User: The target is a PilZ domain-containing protein from Rhodopseudomonas.

Target sequence: MEYAVDDKRRLPRSDIEEPAHVSFGGTSLGCVVRNISADGAAIEVANAAYIPERFRLVMIAGDVRQCRLVWIKQNRIGVAFEG

Starting minibinder: SEEEKAEIVKSLFSNLKKIAEKSGSAEEAIEREGKKLREKLGITIDLSDMVKYIEKGRYNLVKAIFKNAFEEKGFSEELFNRIFQ

Modelled complex:
């Protein structure tokens, strides 16, 4: 309950550091996945203003997710997985 | 459109593997190849990241990064495959 998703604590279990790449229009930007679920992810990327509404997330194992940008906060973005 | 693009990407992965086997003096080569991809093909990938992934044996990640960027530019599967020849 306290560990529910809407209780977005900076406590330890929800934080991961998984390298990934945001991919769109021939551009690949390095980023870090901070948490991930079946429905979406929170991602750190140096310049979120370059991120379009839709893009691909290339994960460390090489698998790819289609994403829609949901929110931007400083150097973090929240994304929803599509499909 | 084919021969020029093919020449640009020819042996790119093999060359990055050679760079990954060296340490220290590869920055100029990495920058030169990255600039060529950007200026000639509109592909923006930080090749130092690719070298780092190659050093760690993460070849599938490197392939996926190039595949997605090339698809987004509408380049053919044949052109993409030339990266790895």
């Amino acid at each position: 309950m306290e560990y529910a998703v809407d209780d977005k604590r900076r406590l330890p279990r929800s934080d991961i550091e998984e390298p990934a790449h945001v991919s769109f229009g021939g551009t690949s930007l390095g980023c870090v996945v901070r948490n991930i679920s079946a429905d979406g992810a929170a991602i750190e990327v140096a310049n979120a203003a370059y991120i379009p509404e839709r893009f691909r997330l290339v994960m460390i194992a090489g698998d790819v997710r289609q994403c829609r940008l949901v929110w931007i906060k400083q150097n973090r973005i929240g994304v929803a997985f599509e499909g | 459109s084919e021969e020029e693009k093919a020449e640009i990407v020819k042996s790119l992965f093999s060359n990055l593997k050679k760079i990954a086997e060296k340490s220290g003096s590869a920055e100029e080569a990495i920058e030169r190849e990255g600039k060529k991809l950007r200026e000639k093909l509109g592909i923006t990938i930080d090749l130092s990241d690719m070298v780092k992934y190659i050093e760690k044996g993460r070849y599938n990640l490197v392939k996926a990064i190039f595949k997605n960027a090339f698809e987004e530019k509408g380049f053919s599967e044949e052109l993409f495959n030339r990266i790895f020849q």

All structures and binding effects here are computed predictions, not measurements.

What does Gly42Ala/Ile65Phe/Glu72Leu do to this starting template?

Model: The mutant is a far poorer predicted binder. In the template, binder Glu72 hydrogen-bonds to target Ser23 and the backbone of Phe24, Gly25 and Gly26, which a leucine side chain cannot do. That is a plausible cause, but the mutant has no reliable placement, and added bulk at 42 or 65 could also contribute.

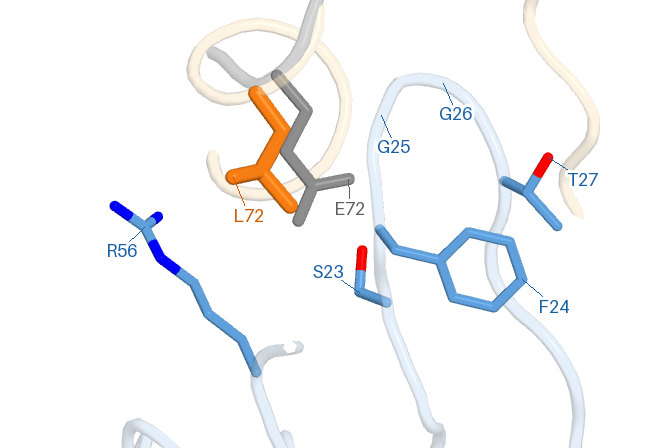
Glu72Leu is shown with the old side chain gray, the new one orange, and target Ser23 to Thr27 and Arg56 blue. Dashes in these pictures mark polar contacts in a single prediction; a bond that most other predictions lack is treated as absent in the text.

User: What about Leu61Pro/Ile65Val/Ala69Glu?

Model: It is predicted to impair binding, and its docking is uncertain. The original residues, all in binder helix 5, rest against target Ile60, His21 and Gly26, respectively. Proline may disturb the helix, valine shortens a contact, and glutamate may crowd the target's glycine loop.

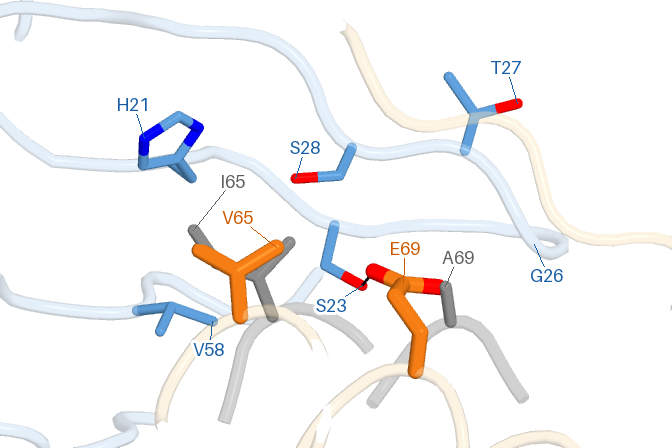
Ala69Glu and Ile65Val appear with target His21, Gly26 and Val58.

User: And Glu31Ser/Ala69Val?

Model: It is inferior by the score. Binder position 31 makes no lasting target contact, and Val69 meets target Gly26 as alanine does. Binder Lys73 loses target Gly25, but other contacts form, so the interface offers no clear explanation.

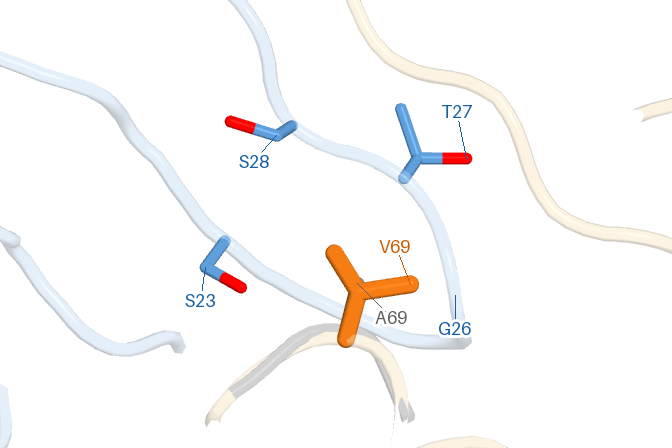
Ala69Val is shown with target Ser23 and Gly26 to Ser28.

User: How does Ala64Gln/Glu71Arg fare?

Model: Predicted binding is greatly impaired, with no dependable bound structure. Binder Ala64 lies against target Gly62, and binder Glu71 forms a salt bridge with target Arg56. Arginine probably turns that attraction into repulsion, although the larger glutamine may share the blame.

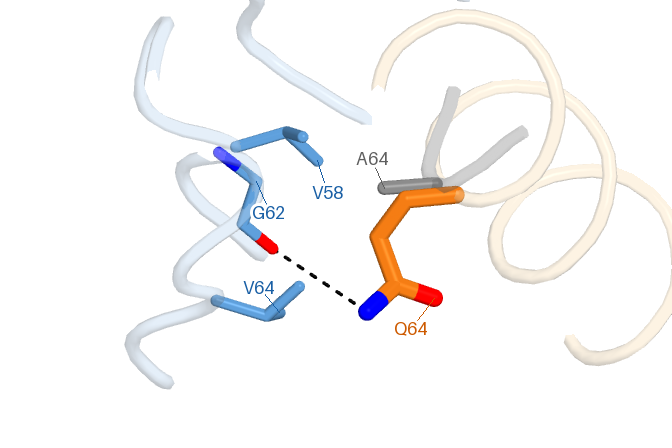
Ala64Gln appears with target Val58, Gly62 and Val64.

User: What happens with Asn60Leu/Ile65Thr/Lys73Met?

Model: The mutant is far inferior by the score and cannot be placed reliably. Binder Asn60 only grazes the target, whereas Ile65 contacts target His21 and Lys73 lies along target Gly25 and Gly26. A smaller, polar threonine might weaken the packing, but its effect is not isolated.

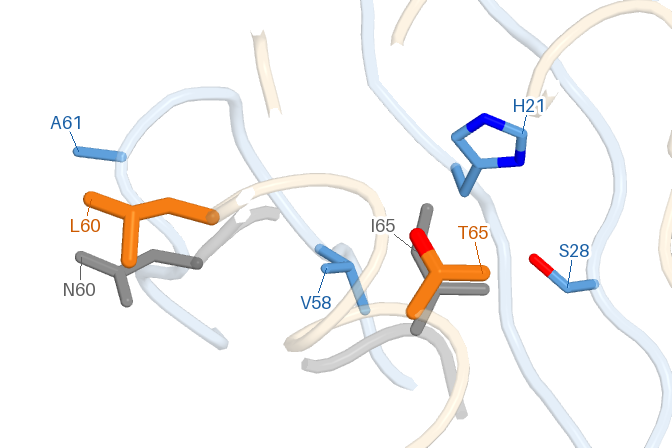
Ile65Thr and Asn60Leu are shown with target His21, Val58 and Ala61.

User: And Tyr53Leu/Arg58Lys?

Model: This is a poorer predicted binder. Binder Tyr53 both leans on and hydrogen-bonds to target His21, while leucine hardly reaches it. Binder Lys58 keeps the contact with target Ile60, so losing the tyrosine's ring and hydroxyl seems the likelier cause.

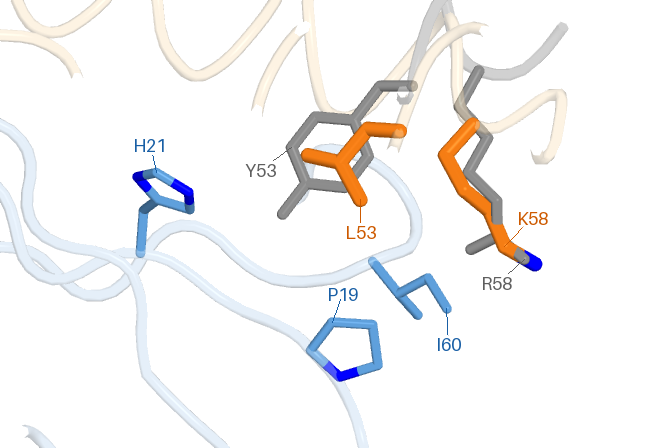
Tyr53Leu and Arg58Lys appear with target Pro19, His21 and Ile60.

User: What about Leu61Phe/Glu72Asp?

Model: It is a better predicted binder and becomes the template. Binder Leu61 contacts only target Ile60, but the broad phenylalanine ring spans target Pro19, Ala20, His21, Val58, Met59 and Ile60. Binder Asp72 keeps the hydrogen bonds to target Ser23 through Gly26 and adds a salt bridge to target Arg56. Either gain could account for the result.

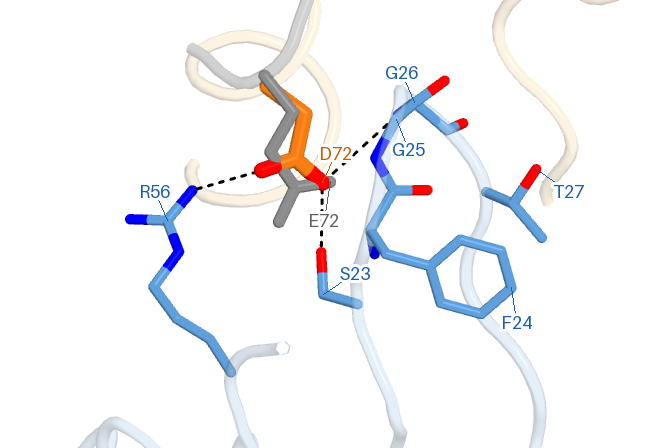
Glu72Asp is shown with target Ser23 to Thr27 and Arg56.

User: How does Phe61Leu/Glu71Arg compare?

Model: It is far inferior by the score, and its binding mode is unresolved. It removes the binder's ring at 61 and puts a positive charge opposite target Arg56. Leucine docks adequately in the starting design, so the charge reversal is the stronger suspect.

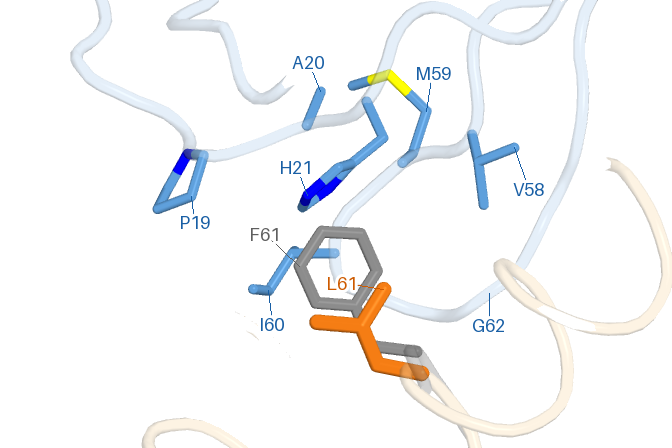
Phe61Leu appears with target Pro19 to His21 and Val58 to Ile60.

User: And Ser23Gly/Ile43Leu/Asp49Ser in the binder?

Model: These mutations are predicted to improve binding and join the template. In a binder loop, Leu43 settles against target Gly26, which isoleucine only brushes, and nearby Ile45 gains contact with target Ser28. Binder positions 23 and 49 have little or no target contact before or after, suggesting that the benefit comes from a closer loop fit.

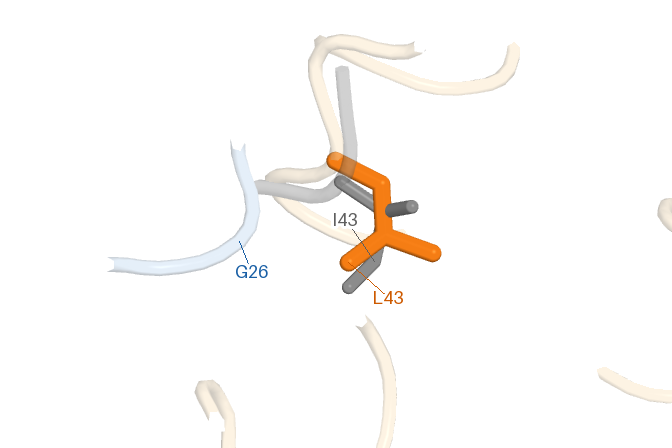
Ile43Leu is shown with target Gly26.

User: What does Phe61Met/Asn68Val do?

Model: Predicted binding is about unchanged, and the template stays. Binder Met61 covers the phenylalanine's patch except for target Pro19. Binder Val68 gives up a side-chain hydrogen bond to target Arg56 but adds contact with target Ser23. The gains and losses may cancel.

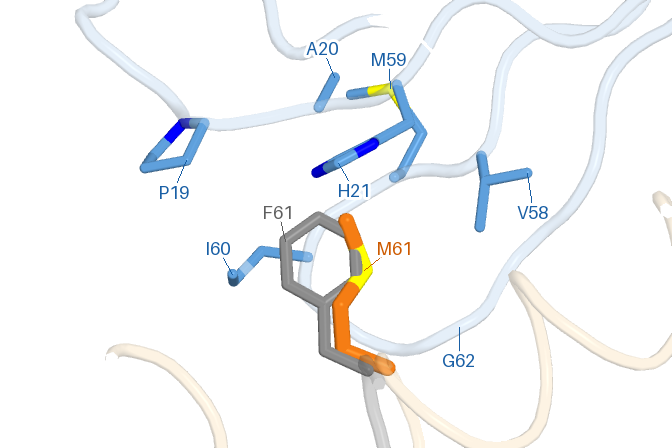
Phe61Met appears with target Pro19 to His21 and Val58 to Ile60.

User: What about Leu43Ile/Asp46Tyr/Phe61His?

Model: It is a much poorer predicted binder, with no trustworthy placement. It reverts the binder residue facing target Gly26, adds bulk at the marginal position 46, and offers polar histidine to a largely nonpolar target patch. Any of these could hurt.

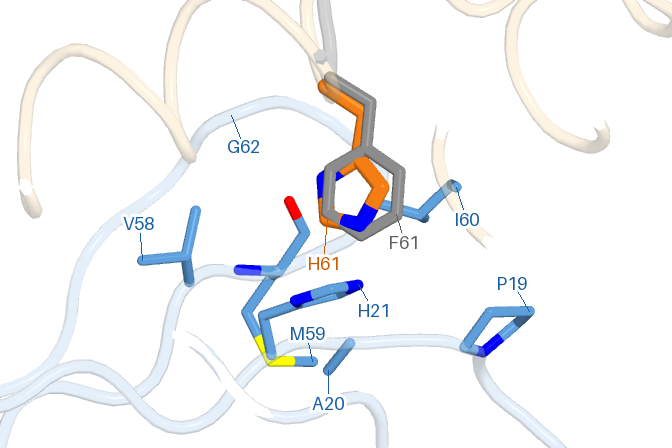
Phe61His is shown with target Pro19 to His21 and Val58 to Ile60.

User: And Ile45Ser/Lys73Leu?

Model: The pair is predicted to impair binding severely. Binder Ser45 retains little of isoleucine's contact with target Ser28, and Leu73 loses lysine's contact with target Gly26. Binder Asp46 now reaches target Leu29 and Gly30, while binder Tyr53 and Phe61 leave target His21, suggesting an unfavorable shift of the interface.

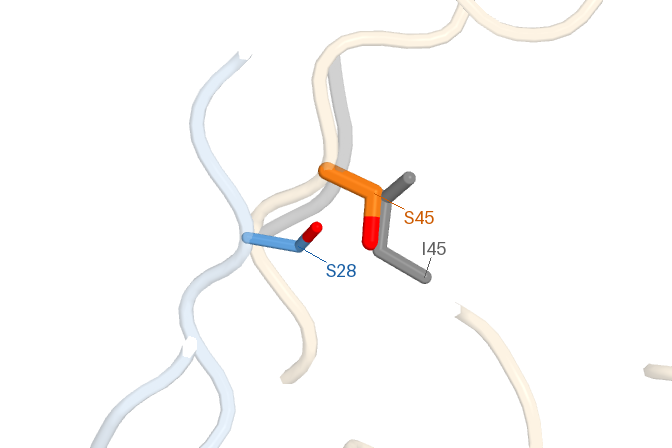
Ile45Ser appears with target Ser28.

User: How does Asn68Val/Ala69Val fare?

Model: It is superior by the score and becomes the template. Binder Val68 nestles among target Ser23, Arg56, Val58 and Val64, keeping the backbone hydrogen bond to Arg56. Binder Val69 presses against target Gly26 and Ser28, where alanine makes little contact. Fuller nonpolar packing probably helps, but each mutation appears in an earlier mutant that shows no gain, so context seems to matter.

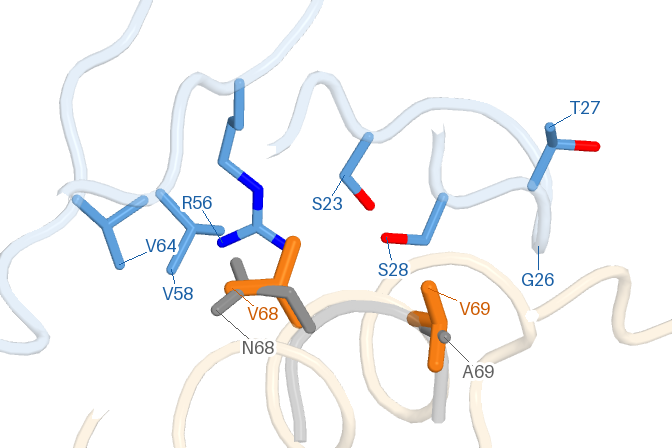
Asn68Val and Ala69Val are shown with target Ser23, Gly26, Ser28, Arg56, Val58 and Val64.

User: What happens with Gly42Thr/Glu71Tyr?

Model: The result is a poorer predicted binder. Binder position 42 stays peripheral, while Tyr71 lies against target Arg56 without the glutamate's salt bridge. Binder Val68 and Asp72 also lose some hydrogen bonding. Aromatic contact appears not to replace the charge pairing.

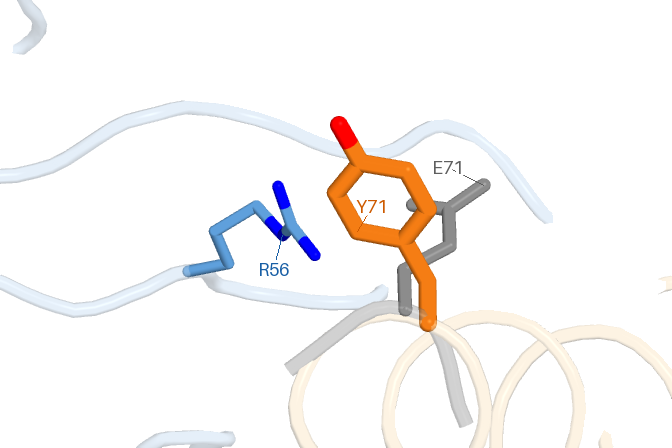
Glu71Tyr appears with target Arg56.

User: And Phe61Leu/Ala64Gln/Ile65Met?

Model: It is inferior by the score. Binder Leu61 retains only target Ile60 from the ring's broad patch, and Met65 keeps target His21 but loses Val58. Binder Gln64 adds a hydrogen bond to the backbone of target Gly62, apparently too little to offset the lost packing.

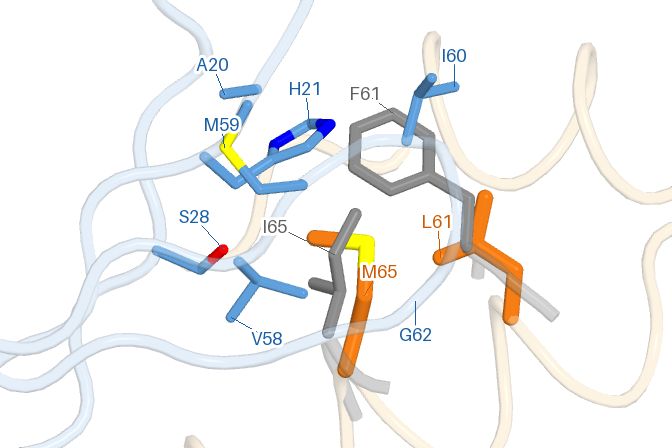
Phe61Leu and Ile65Met are shown with target His21, Val58 and Ile60.

User: What about Ile45Leu/Glu71Lys?

Model: Binding is predicted to be greatly impaired. Binder position 45 has little target contact with either residue here. Binder Lys71 loses the salt bridge and scarcely meets target Arg56, so replacing opposite charges with like ones is the probable cause.

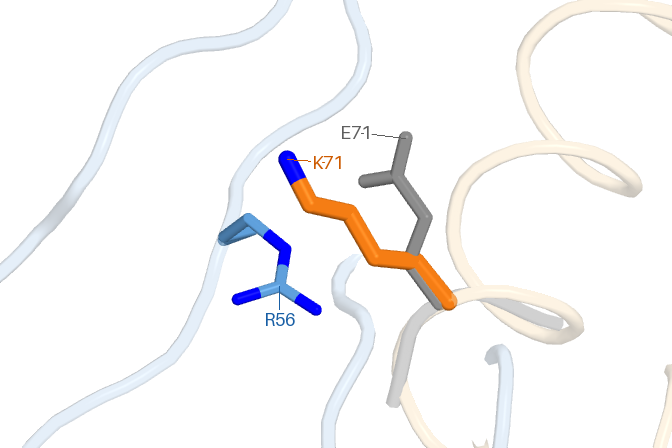
Glu71Lys appears with target Arg56.

User: How does Thr44Asp/Ile65Ala/Asp72Glu compare?

Model: It is about level by the score, so the template is kept. Binder Asp44 preserves the backbone-to-backbone hydrogen bonds with target Gly26 and Ser28, and Glu72 does much the same job as aspartate. Binder Ala65 loses target Val58, and binder Tyr53 loses target His21, but new loop contacts with target Ser28 and Leu29 may compensate.

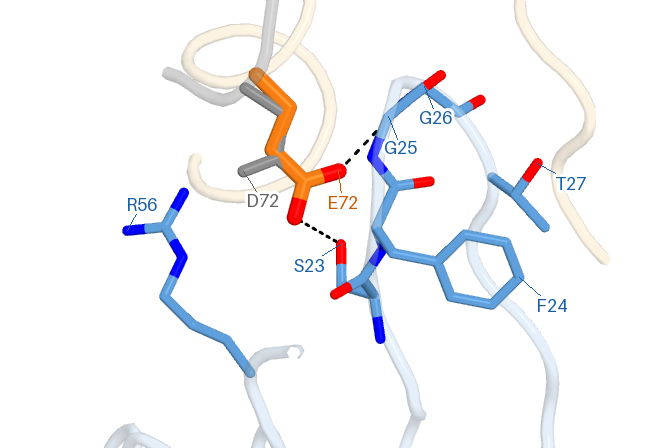
Asp72Glu is shown with target Ser23 to Thr27 and Arg56.

User: And Leu43Ala/Glu71Trp?

Model: This is a far poorer predicted binder. Binder Ala43 hardly reaches target Gly26, and Trp71 only skims target Arg56, which loses both the salt bridge from that position and its hydrogen bond with binder Val68. Lost packing and lost charge pairing probably both contribute.

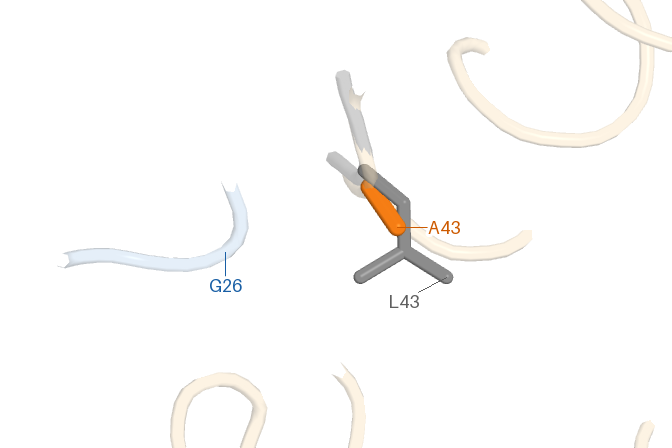
Leu43Ala appears with target Gly26.

User: Which design is best overall, and what does this target want from a binder?

Model: The best carries Ser23Gly/Ile43Leu/Asp49Ser/Leu61Phe/Asn68Val/Ala69Val/Glu72Asp. It is a far better predicted binder than the start, with a confidently modelled interface.

Final sequence: SEEEKAEIVKSLFSNLKKIAEKGGSAEEAIEREGKKLREKLGLTIDLSSMVKYIEKGRYNFVKAIFKVVFEDKGFSEELFNRIFQ

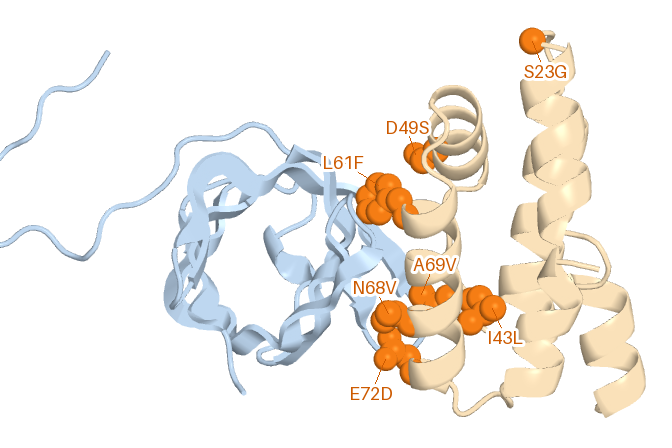
The final complex shows the target pale blue, the binder pale orange, and side chains that differ from the start as orange spheres.

Because the mutations come in groups, preferences at single positions are inferences. The predictions favor an interface carried mainly by binder helix 5. Position 61 suits a large nonpolar side chain, phenylalanine or perhaps methionine, bridging the target segments around His21 and Val58. Valines together at binder 68 and 69 extend that packing, supported by Ile65, though alanine at 65 is tolerated in one combination.

They also favor two acids on that helix: glutamate at 71 to pair with target Arg56, and aspartate or glutamate at 72 to hydrogen-bond with target Ser23 and the adjoining backbone. Elsewhere in the binder, they favor Tyr53 against target His21, Leu43 and Lys73 against target Gly26, and backbone pairing from position 44, as threonine or aspartate, to target Gly26 and Ser28.

The predictions argue most consistently against positive or aromatic residues at binder 71. With less certainty, they disfavor leucine, proline or histidine at 61, a nonpolar residue at 72, and small side chains at 43 or 45.